The target is a NUDIX family hydrolase from Bacillota.

Target sequence: MIRVNFYDLNTIEDSKLRFAVIVARYSDKWIFVRHKKRETWEIPGGHREKDEDINYTASRELIEETGAKDFNIIPICIYSVCRGEEESFGQLFYAKVESLEELPDFEIGEVKLFDSIPENLTYPMIQPYLFNKIDKYLKILN

Starting minibinder sequence: NIDIELLKSKVFSIVFQTILLIKSGKFDPEKIKKIEEKIENVSKEFGLSIEKVIEMVFVNMQNPGKSQIEKILKEQ

A model of the two together, with the target as the first chain:
């Protein structure tokens, strides 16, 4: 059984934060990406590389996967994914993107704008919870 | 009280964008101006001098995996 949990920033040991996930908004729509080898949509994000600060990972993955040029990115919370006895941790970010450019020559085949979370997700047991956390955060701000 | 994680997020966004601009080898005055605007915005938002924000960007460009931001905040 897969479970997603949320934690306040700086309450989980930094070395456990292995992923950055960035729920990104552009032109009043949500940015999702499709990797070249897949037919499913994903929230932008990826693995923390060796010796990266998690905040650097977030900006790098956002730019590399979406072509975001002008944006404001902020950390929102830490999340975990529990698969039985195994638990993995990431940091969840929100980004307001003001402009996009063509993708670098990386693994992404398409960047697409959606009015709401798409149905055909690569990680359907995880990503709706991450998306909803940000969507609720934004509604509280207004 | 400065929100350190938010400051890191904004500074590292600038760090990565600056690294990409340098690696492109292209003079792009529009991108340079946007980076300058981001630095000014961080300065205003966090009450830091522009010099301090520039220091955070340049130092973390040398080693982007190891934040120097808290150290620089403590300097006079």
């Amino acid at each position: 059984m897969i479970r997603v949990n949320f934690y306040d920033l700086n309450t989980i040991e930094d070395s456990k934060l292995r992923f950055a996930v960035i729920v990104a908004r552009y032109s009043d729509k949500w940015i999702f990406v499709r990797h070249k080898k897949r037919e499913t949509w994903e929230i932008p994000g990826g693995h923390r590389e060796k010796d990266e600060d998690i905040n650097y990972t977030a900006s790098r993955e956002l730019i590399e996967e979406t072509g975001a040029k002008d944006f404001n990115i902020i950390p929102i919370c830490i999340y975990s994914v529990c698969r039985g006895e195994e638990e993995s941790f990431g940091q969840l970010f929100y980004a307001k993107v003001e402009s996009l450019e063509e993708l670098p020559d990386f693994e992404i085949g398409e960047v697409k704008l959606f009015d709401s979370i798409p149905e055909n997700l690569t990680y359907p047991m995880i990503q709706p919870y991450l998306f909803n956390k940000i969507d609720k955060y934004l509604k509280i701000l207004n | 009280n400065i929100d350190i994680e938010l400051l890191k997020s904004k500074v590292f966004s600038i760090v990565f964008q600056t690294i990409l601009l340098i690696k492109s080898g292209k003079f792009d005055p529009e991108k340079i101006k946007k980076i300058e605007e981001k630095i000014e915005n961080v300065s205003k938002e966090f009450g830091l001098s522009i010099e301090k924000v520039i220091e955070m960007v340049f130092v973390n460009m040398q080693n982007p995996g190891k934040s120097q931001i808290e150290k620089i905040l403590k300097e006079q």

All structures and effects described here are computed predictions, and real binding may differ.

## Candidate 1: Ser9 and Gln17

With aspartate in place of both Ser9 and Gln17 in the binder's first helix, predicted affinity falls. Ser9 normally hydrogen-bonds to the backbone of target Ile73 and touches Pro75, while binder Gln17 rests against target Phe71. The candidate cannot be placed reliably. Carboxylates may be costly against these nonpolar groups, but the two effects cannot be separated here. The starting design remains the parent sequence.

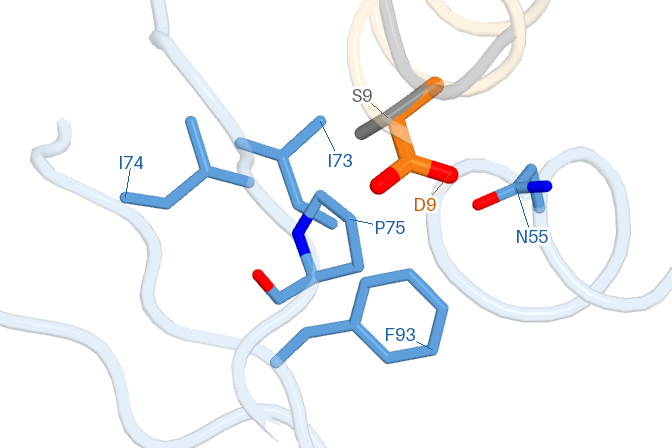
Aspartate (orange) in place of Ser9 (gray), overlaid on the parent's pose, with target residues including Ile73 and Pro75 in blue. These views use one predicted model apiece and draw its polar contacts as dashes; the text follows the consensus of the predictions, so the two can differ.

## Candidate 2: Phe12

Methionine in place of Phe12 gives a binder predicted to bind more weakly. In the parent sequence, this first-helix ring lies against target Asp53, Asn55 and Tyr56. With methionine the binding arrangement is uncertain, perhaps because a flexible chain covers that surface less well than a flat ring.

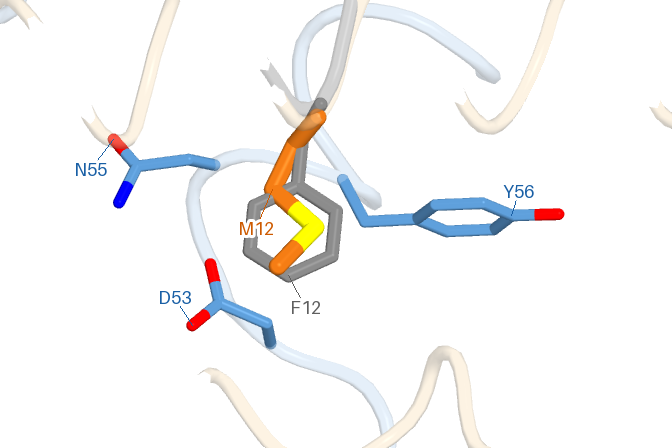
Methionine in place of Phe12, beside target Asp53, Asn55 and Tyr56.

## Candidate 3: Lys10

Arginine in place of Lys10, also in the first helix, leaves predicted affinity about the same. Lysine only grazes target Asn72 and Ile74, whereas arginine hydrogen-bonds to the backbone of Ile73. The added bond brings no clear benefit, and the swap is not kept.

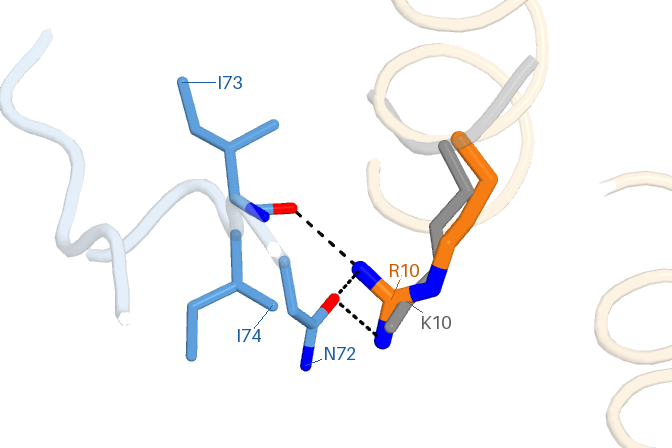
Arginine in place of Lys10, near target Asn72, Ile73 and Ile74.

## Candidate 4: Gly65

Predicted affinity is lower with tyrosine in place of Gly65. This binder loop residue makes a backbone-to-backbone hydrogen bond with target Asp51, and the candidate has no dependable placement. The close approach may rely on glycine's small size or its unusual backbone freedom.

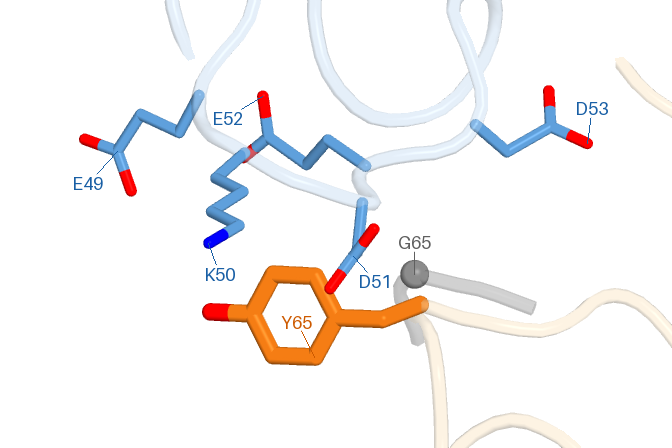
Tyrosine in place of Gly65, alongside target residues Glu49 to Asp53.

## Candidate 5: Phe16

With tyrosine in place of Phe16 in the first helix, predicted affinity rises sharply. Both rings lie against target Tyr56, Arg60 and Ile63, so the contacts do not explain the gain. The hydroxyl may suit the polar edge of this patch, although no new hydrogen bond is evident. This candidate becomes the parent sequence.

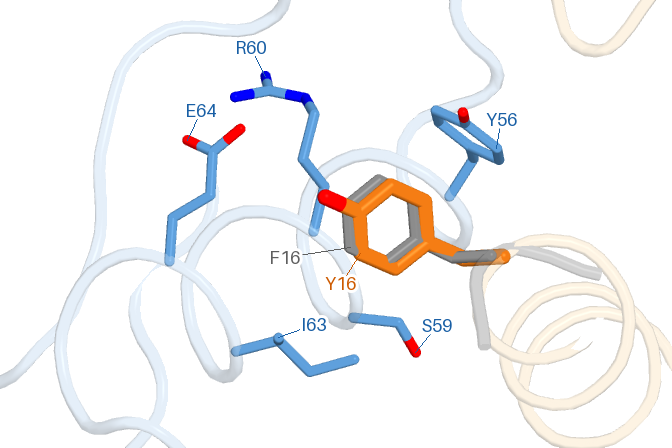
Tyrosine in place of Phe16, with target Tyr56, Ser59, Arg60, Ile63 and Glu64.

## Candidate 6: Phe12

Tryptophan in place of Phe12 lowers predicted affinity. The larger ring still meets target Asp53, Asn55 and Tyr56, and adds a hydrogen bond to Asp53. However, binder Glu5 loses its hydrogen bonds to target Asn55 and Gln91 and its contact with Pro75. Accommodating the indole may shift the start of the helix, costing more than the new bond returns.

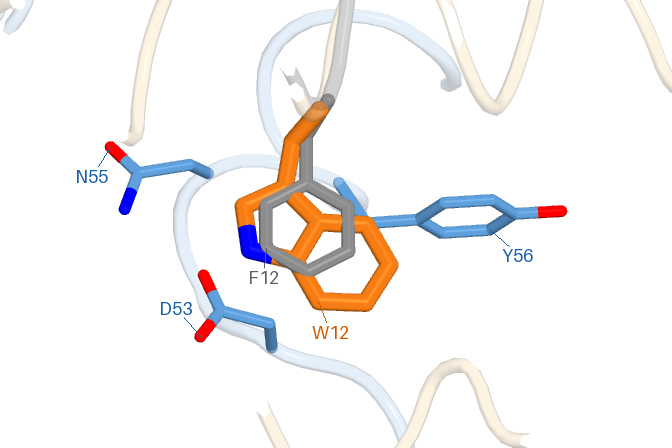
Tryptophan in place of Phe12, against target Asp53, Asn55 and Tyr56.

## Candidate 7: Phe12 and Glu51

Carrying methionine in place of Phe12 and aspartate in place of Glu51, the binder is predicted to bind far more weakly. The ring that meets target Asp53, Asn55 and Tyr56 is gone, and no reliable complex emerges. Binder Glu51, in the third helix, has no consistent target contact. Methionine is the likelier cause, since it is unfavorable alone, but aspartate may contribute.

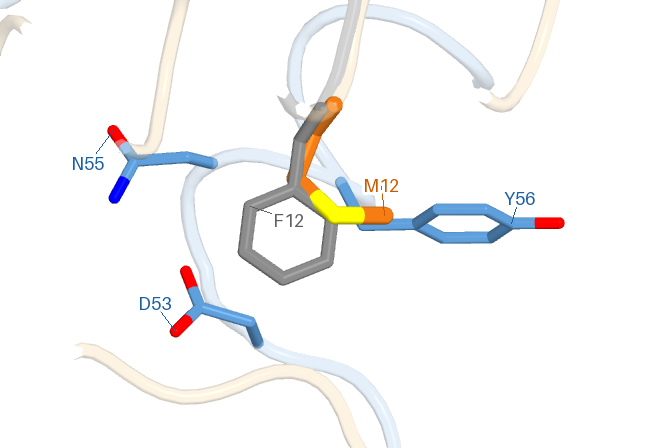
Methionine in place of Phe12, overlaid on the parent's pose beside target Asp53, Asn55 and Tyr56.

## Candidate 8: Lys10 and Glu36

Glutamine in place of Lys10, together with leucine in place of Glu36, raises predicted affinity. In the current parent sequence, Lys10 hydrogen-bonds to target Asn72. Glutamine, whose amide can both donate and accept, keeps that bond and adds one to the backbone of target Ile73. Position 36, in the binder's second helix, makes no lasting target contact before or after.

Elsewhere, binder Glu5 trades target Pro75 and Gln91 for Asn10, and binder Lys34 gains contact with target Asp70. Neither swap can be credited alone, and both are carried forward.

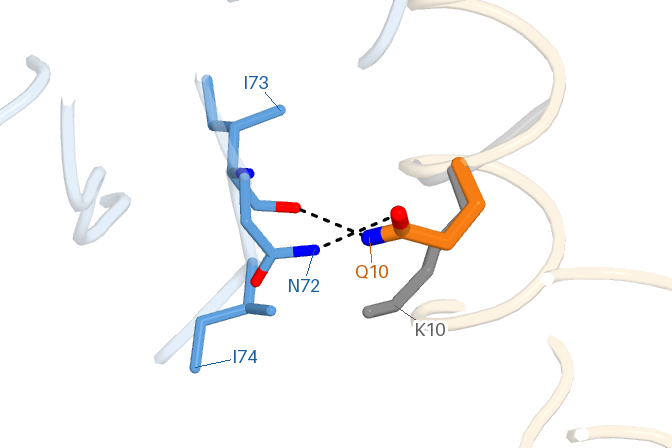
Glutamine in place of Lys10, beside target Asn72, Ile73 and Ile74.

## Candidate 9: Ser9 and Val15

With glutamine in place of Ser9 and leucine in place of Val15, predicted affinity falls steeply. Glutamine spreads across target Asn55, Ile73, Pro75 and Phe93 and hydrogen-bonds to Ser59, but gives up serine's bond to the Ile73 backbone. Leucine, further along the first helix, touches target Tyr56 just as valine does. The lost bond or crowding at position 9 could be responsible, though the leucine is not tested separately.

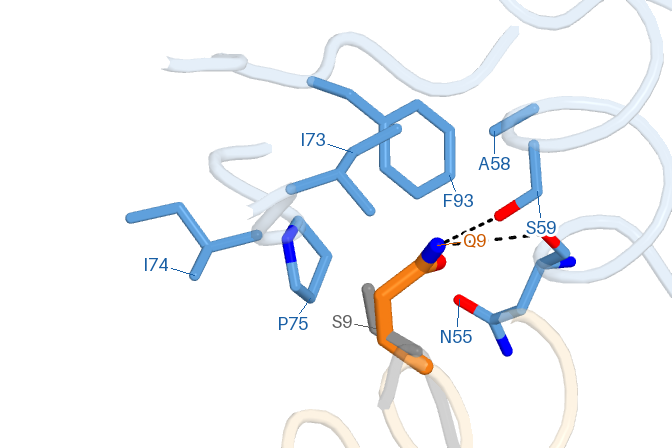
Glutamine in place of Ser9, among target residues including Asn55, Ser59, Ile73, Pro75 and Phe93.

## Candidate 10: Tyr16

The binder is predicted to bind more tightly with leucine in place of Tyr16. Leucine retains the contacts with target Tyr56, Arg60 and Ile63 and adds Ser59. Binder Lys8 now lies against target Asn55 and forms a salt bridge with Asp53, while binder Val15 and Ile19 leave target Tyr56, and binder Glu5 leaves target Leu9. The compact, branched side chain may let the two helices settle together more comfortably. This becomes the parent sequence.

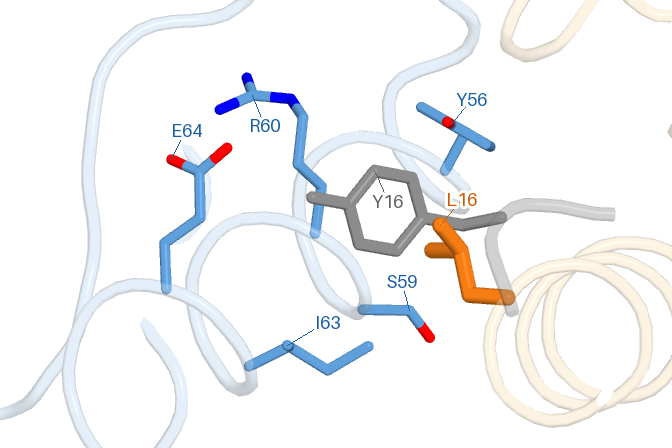
Leucine in place of Tyr16, with target Tyr56, Ser59, Arg60, Ile63 and Glu64.

## Candidate 11: Phe12 and Lys66

Leucine in place of Phe12, combined with glutamate in place of Lys66, makes predicted affinity much lower. The modelled binder moves to another surface. Leucine meets target Tyr137 instead of Asp53, Asn55 and Tyr56. Loop residue 66, formerly just brushing target Asp51, forms a salt bridge with target Lys133 and hydrogen bonds with Asp8 and Tyr137.

Binder Lys8, Ser13 and Lys34 lose their respective contacts with target Asp53, Phe71 and Asp70. The new interactions probably reflect a weakened hold on the original site, to which either swap may contribute.

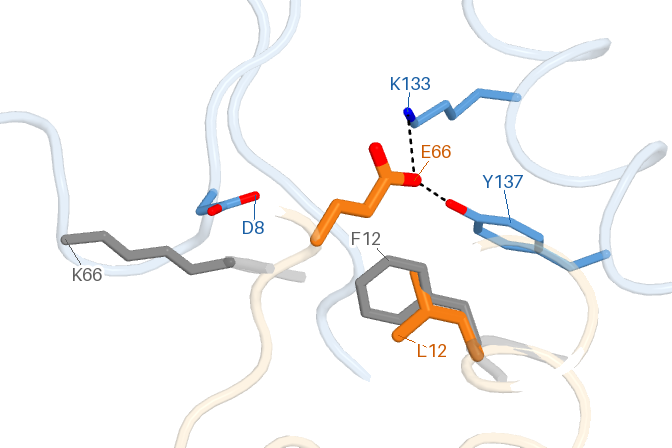
Leucine in place of Phe12 and glutamate in place of Lys66, with the old binder overlaid on the new pose near target Asp8, Lys133 and Tyr137.

## Candidate 12: Lys34

Predicted affinity is essentially unchanged with asparagine in place of Lys34 in the second helix. A salt bridge to target Asp70 becomes a hydrogen bond, and binder Asp28 gains a salt bridge with target Lys69. These changes may offset each other. The parent sequence keeps its lysine.

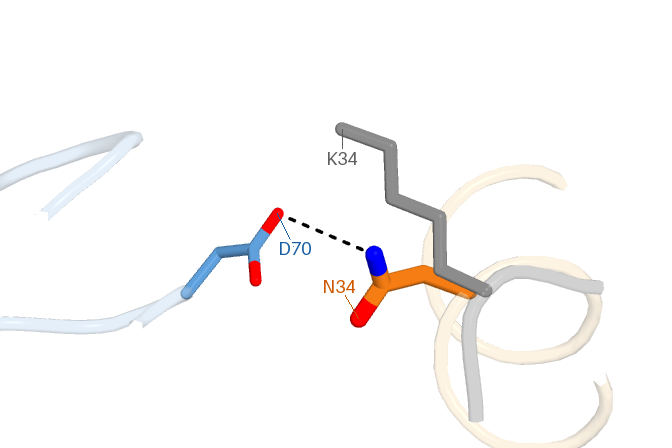
Asparagine in place of Lys34, next to target Asp70.

## Candidate 13: Ser9

Valine in place of Ser9 yields a candidate predicted to bind more weakly. It keeps the contacts with target Asn55 and Pro75 and also presses against Ile73 and Phe93, but has no hydroxyl to bond with the Ile73 backbone. As with glutamine, broader contact seems a poor exchange for that bond.

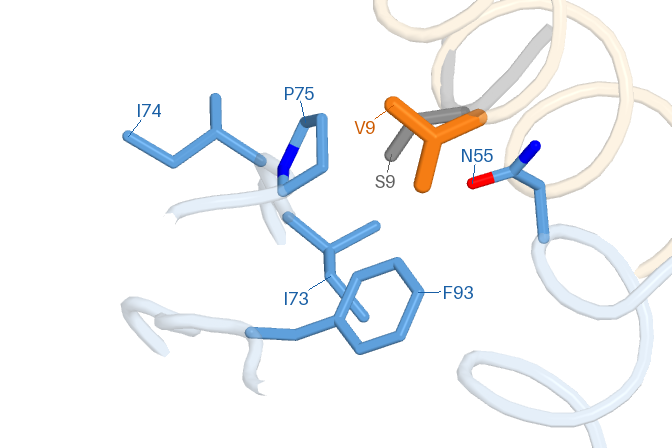
Valine in place of Ser9, among target Asn55, Ile73, Ile74, Pro75 and Phe93.

## Candidate 14: Gln17

With aspartate in place of Gln17, predicted affinity holds roughly steady. Glutamine lies against target Phe71 and hydrogen-bonds to its backbone, while the shorter aspartate scarcely reaches Phe71 or Lys69. Target Asp70 loses its salbridge with binder Lys38, but gains one with binder Lys31 and added contact with Lys34, which may compensate. The swap is not kept. Its neutrality suggests that position 9 is the main problem in candidate 1, although the parent sequences differ.

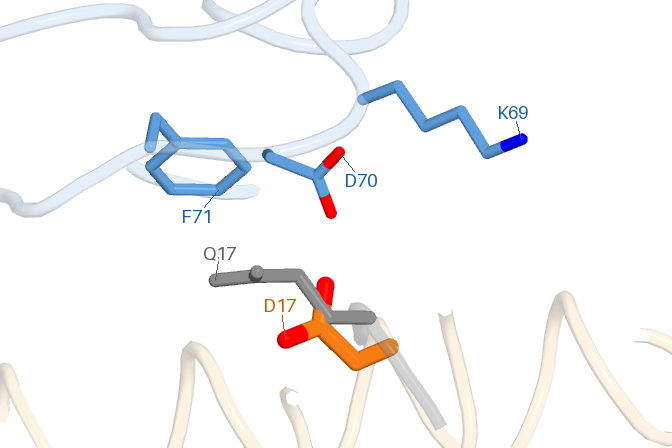
Aspartate in place of Gln17, near target Lys69, Asp70 and Phe71.

## Candidate 15: Ser13

Aspartate in place of Ser13, midway along the first helix, causes a large fall in predicted affinity. Serine sits against target Phe71, and aspartate touches both Phe71 and Ile73. Binder Lys8 loses its salt bridge with target Asp53, and binder Glu5 shifts from target Asn10 to Leu9, Pro75 and Gln91. A likely cost is stripping water from a charged group beside nonpolar side chains.

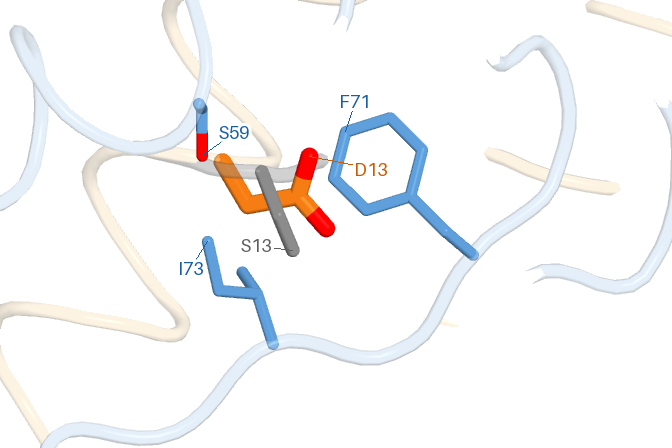
Aspartate in place of Ser13, with target Ser59, Phe71 and Ile73.

## Candidate 16: Leu16

Phenylalanine in place of Leu16 restores the starting residue, and the binder is predicted to bind far more weakly. Both side chains touch target Tyr56, Ser59, Arg60 and Ile63, so the contacts offer no explanation. Ring size alone cannot be the reason either, because the larger tyrosine also outperforms phenylalanine. Leucine stays.

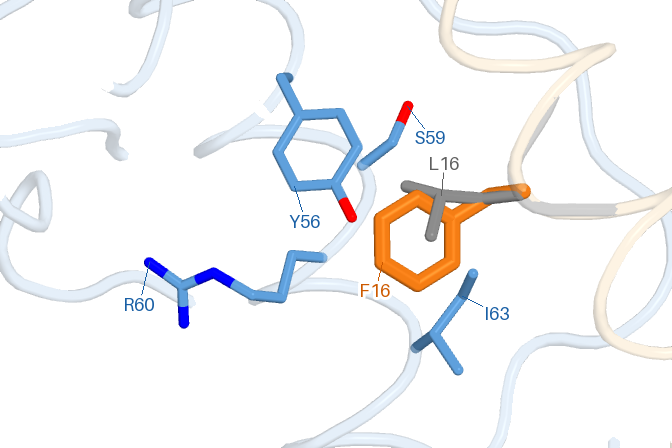
Phenylalanine in place of Leu16, against target Tyr56, Ser59, Arg60 and Ile63.

## Candidate 17: Gly65

With valine in place of Gly65, predicted affinity is much lower. In this parent sequence, the glycine backbone hydrogen-bonds to the backbone of target Asp53. Valine, like tyrosine before it, leaves the binder's position unresolved, supporting the idea that the loop has little tolerance for a side chain here.

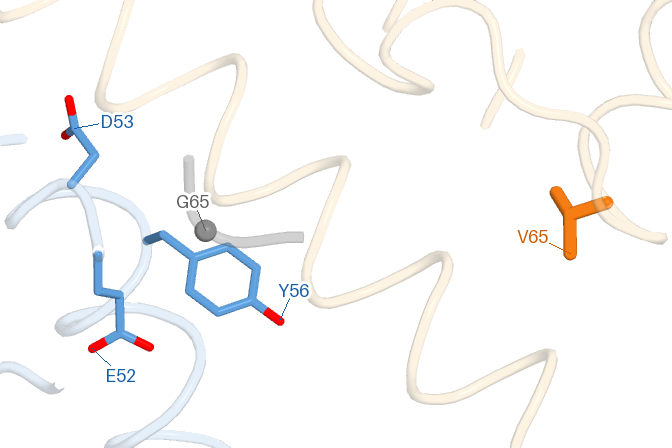
Valine in place of Gly65, overlaid on the parent's pose near target Glu52, Asp53 and Tyr56.

## Candidate 18: Thr18

Alanine in place of Thr18 makes no clear difference to predicted affinity. Although the position lies on the first helix, neither residue consistently touches the target, which probably explains the tolerance. The swap is not carried forward.

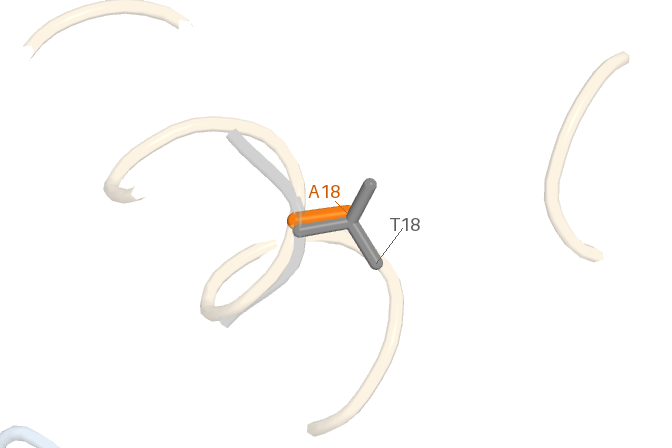
Alanine in place of Thr18, with no target residue close enough to show.

## What the target wants from a binder

The best design is candidate 10, which is predicted to bind far more tightly than the start. It carries glutamine in place of Lys10, leucine in place of Phe16 and leucine in place of Glu36.

Final sequence: NIDIELLKSQVFSIVLQTILLIKSGKFDPEKIKKILEKIENVSKEFGLSIEKVIEMVFVNMQNPGKSQIEKILKEQ

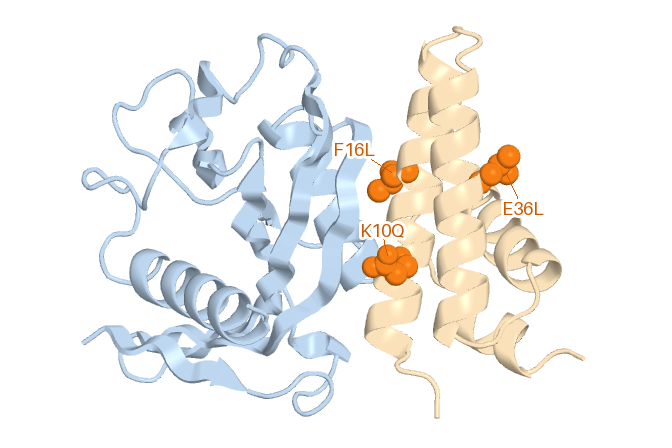
The final complex, with the target pale blue, the binder pale orange and the side chains that differ from the start as orange spheres.

The predictions favor an interface carried by the binder's first helix, lying along the target's Asn55 to Ile63 helix and Phe71 to Pro75 strand. At binder position 16, they prefer leucine, then tyrosine, with phenylalanine well behind. At position 12, phenylalanine suits target Asp53, Asn55 and Tyr56 better than methionine or tryptophan does. Along the strand, they favor small, uncharged side chains: binder Ser9 bonding to the backbone of target Ile73, and binder Ser13 against target Phe71. Binder Gln10 also reaches the Ile73 backbone, though its benefit is seen only together with Leu36.

Outside that helix, the predictions favor keeping binder Gly65, which brings the loop backbone up to the target's. Binder Lys8 pairs with target Asp53, and binder Lys34 and Lys38 with target Asp70, although the swaps tried at positions 17, 18 and 34 are tolerated. The changes to avoid are a negative charge at position 13, larger side chains at 9 or 65, and replacing Phe12. An added contact is no assurance of higher predicted affinity, especially when it displaces an existing hydrogen bond.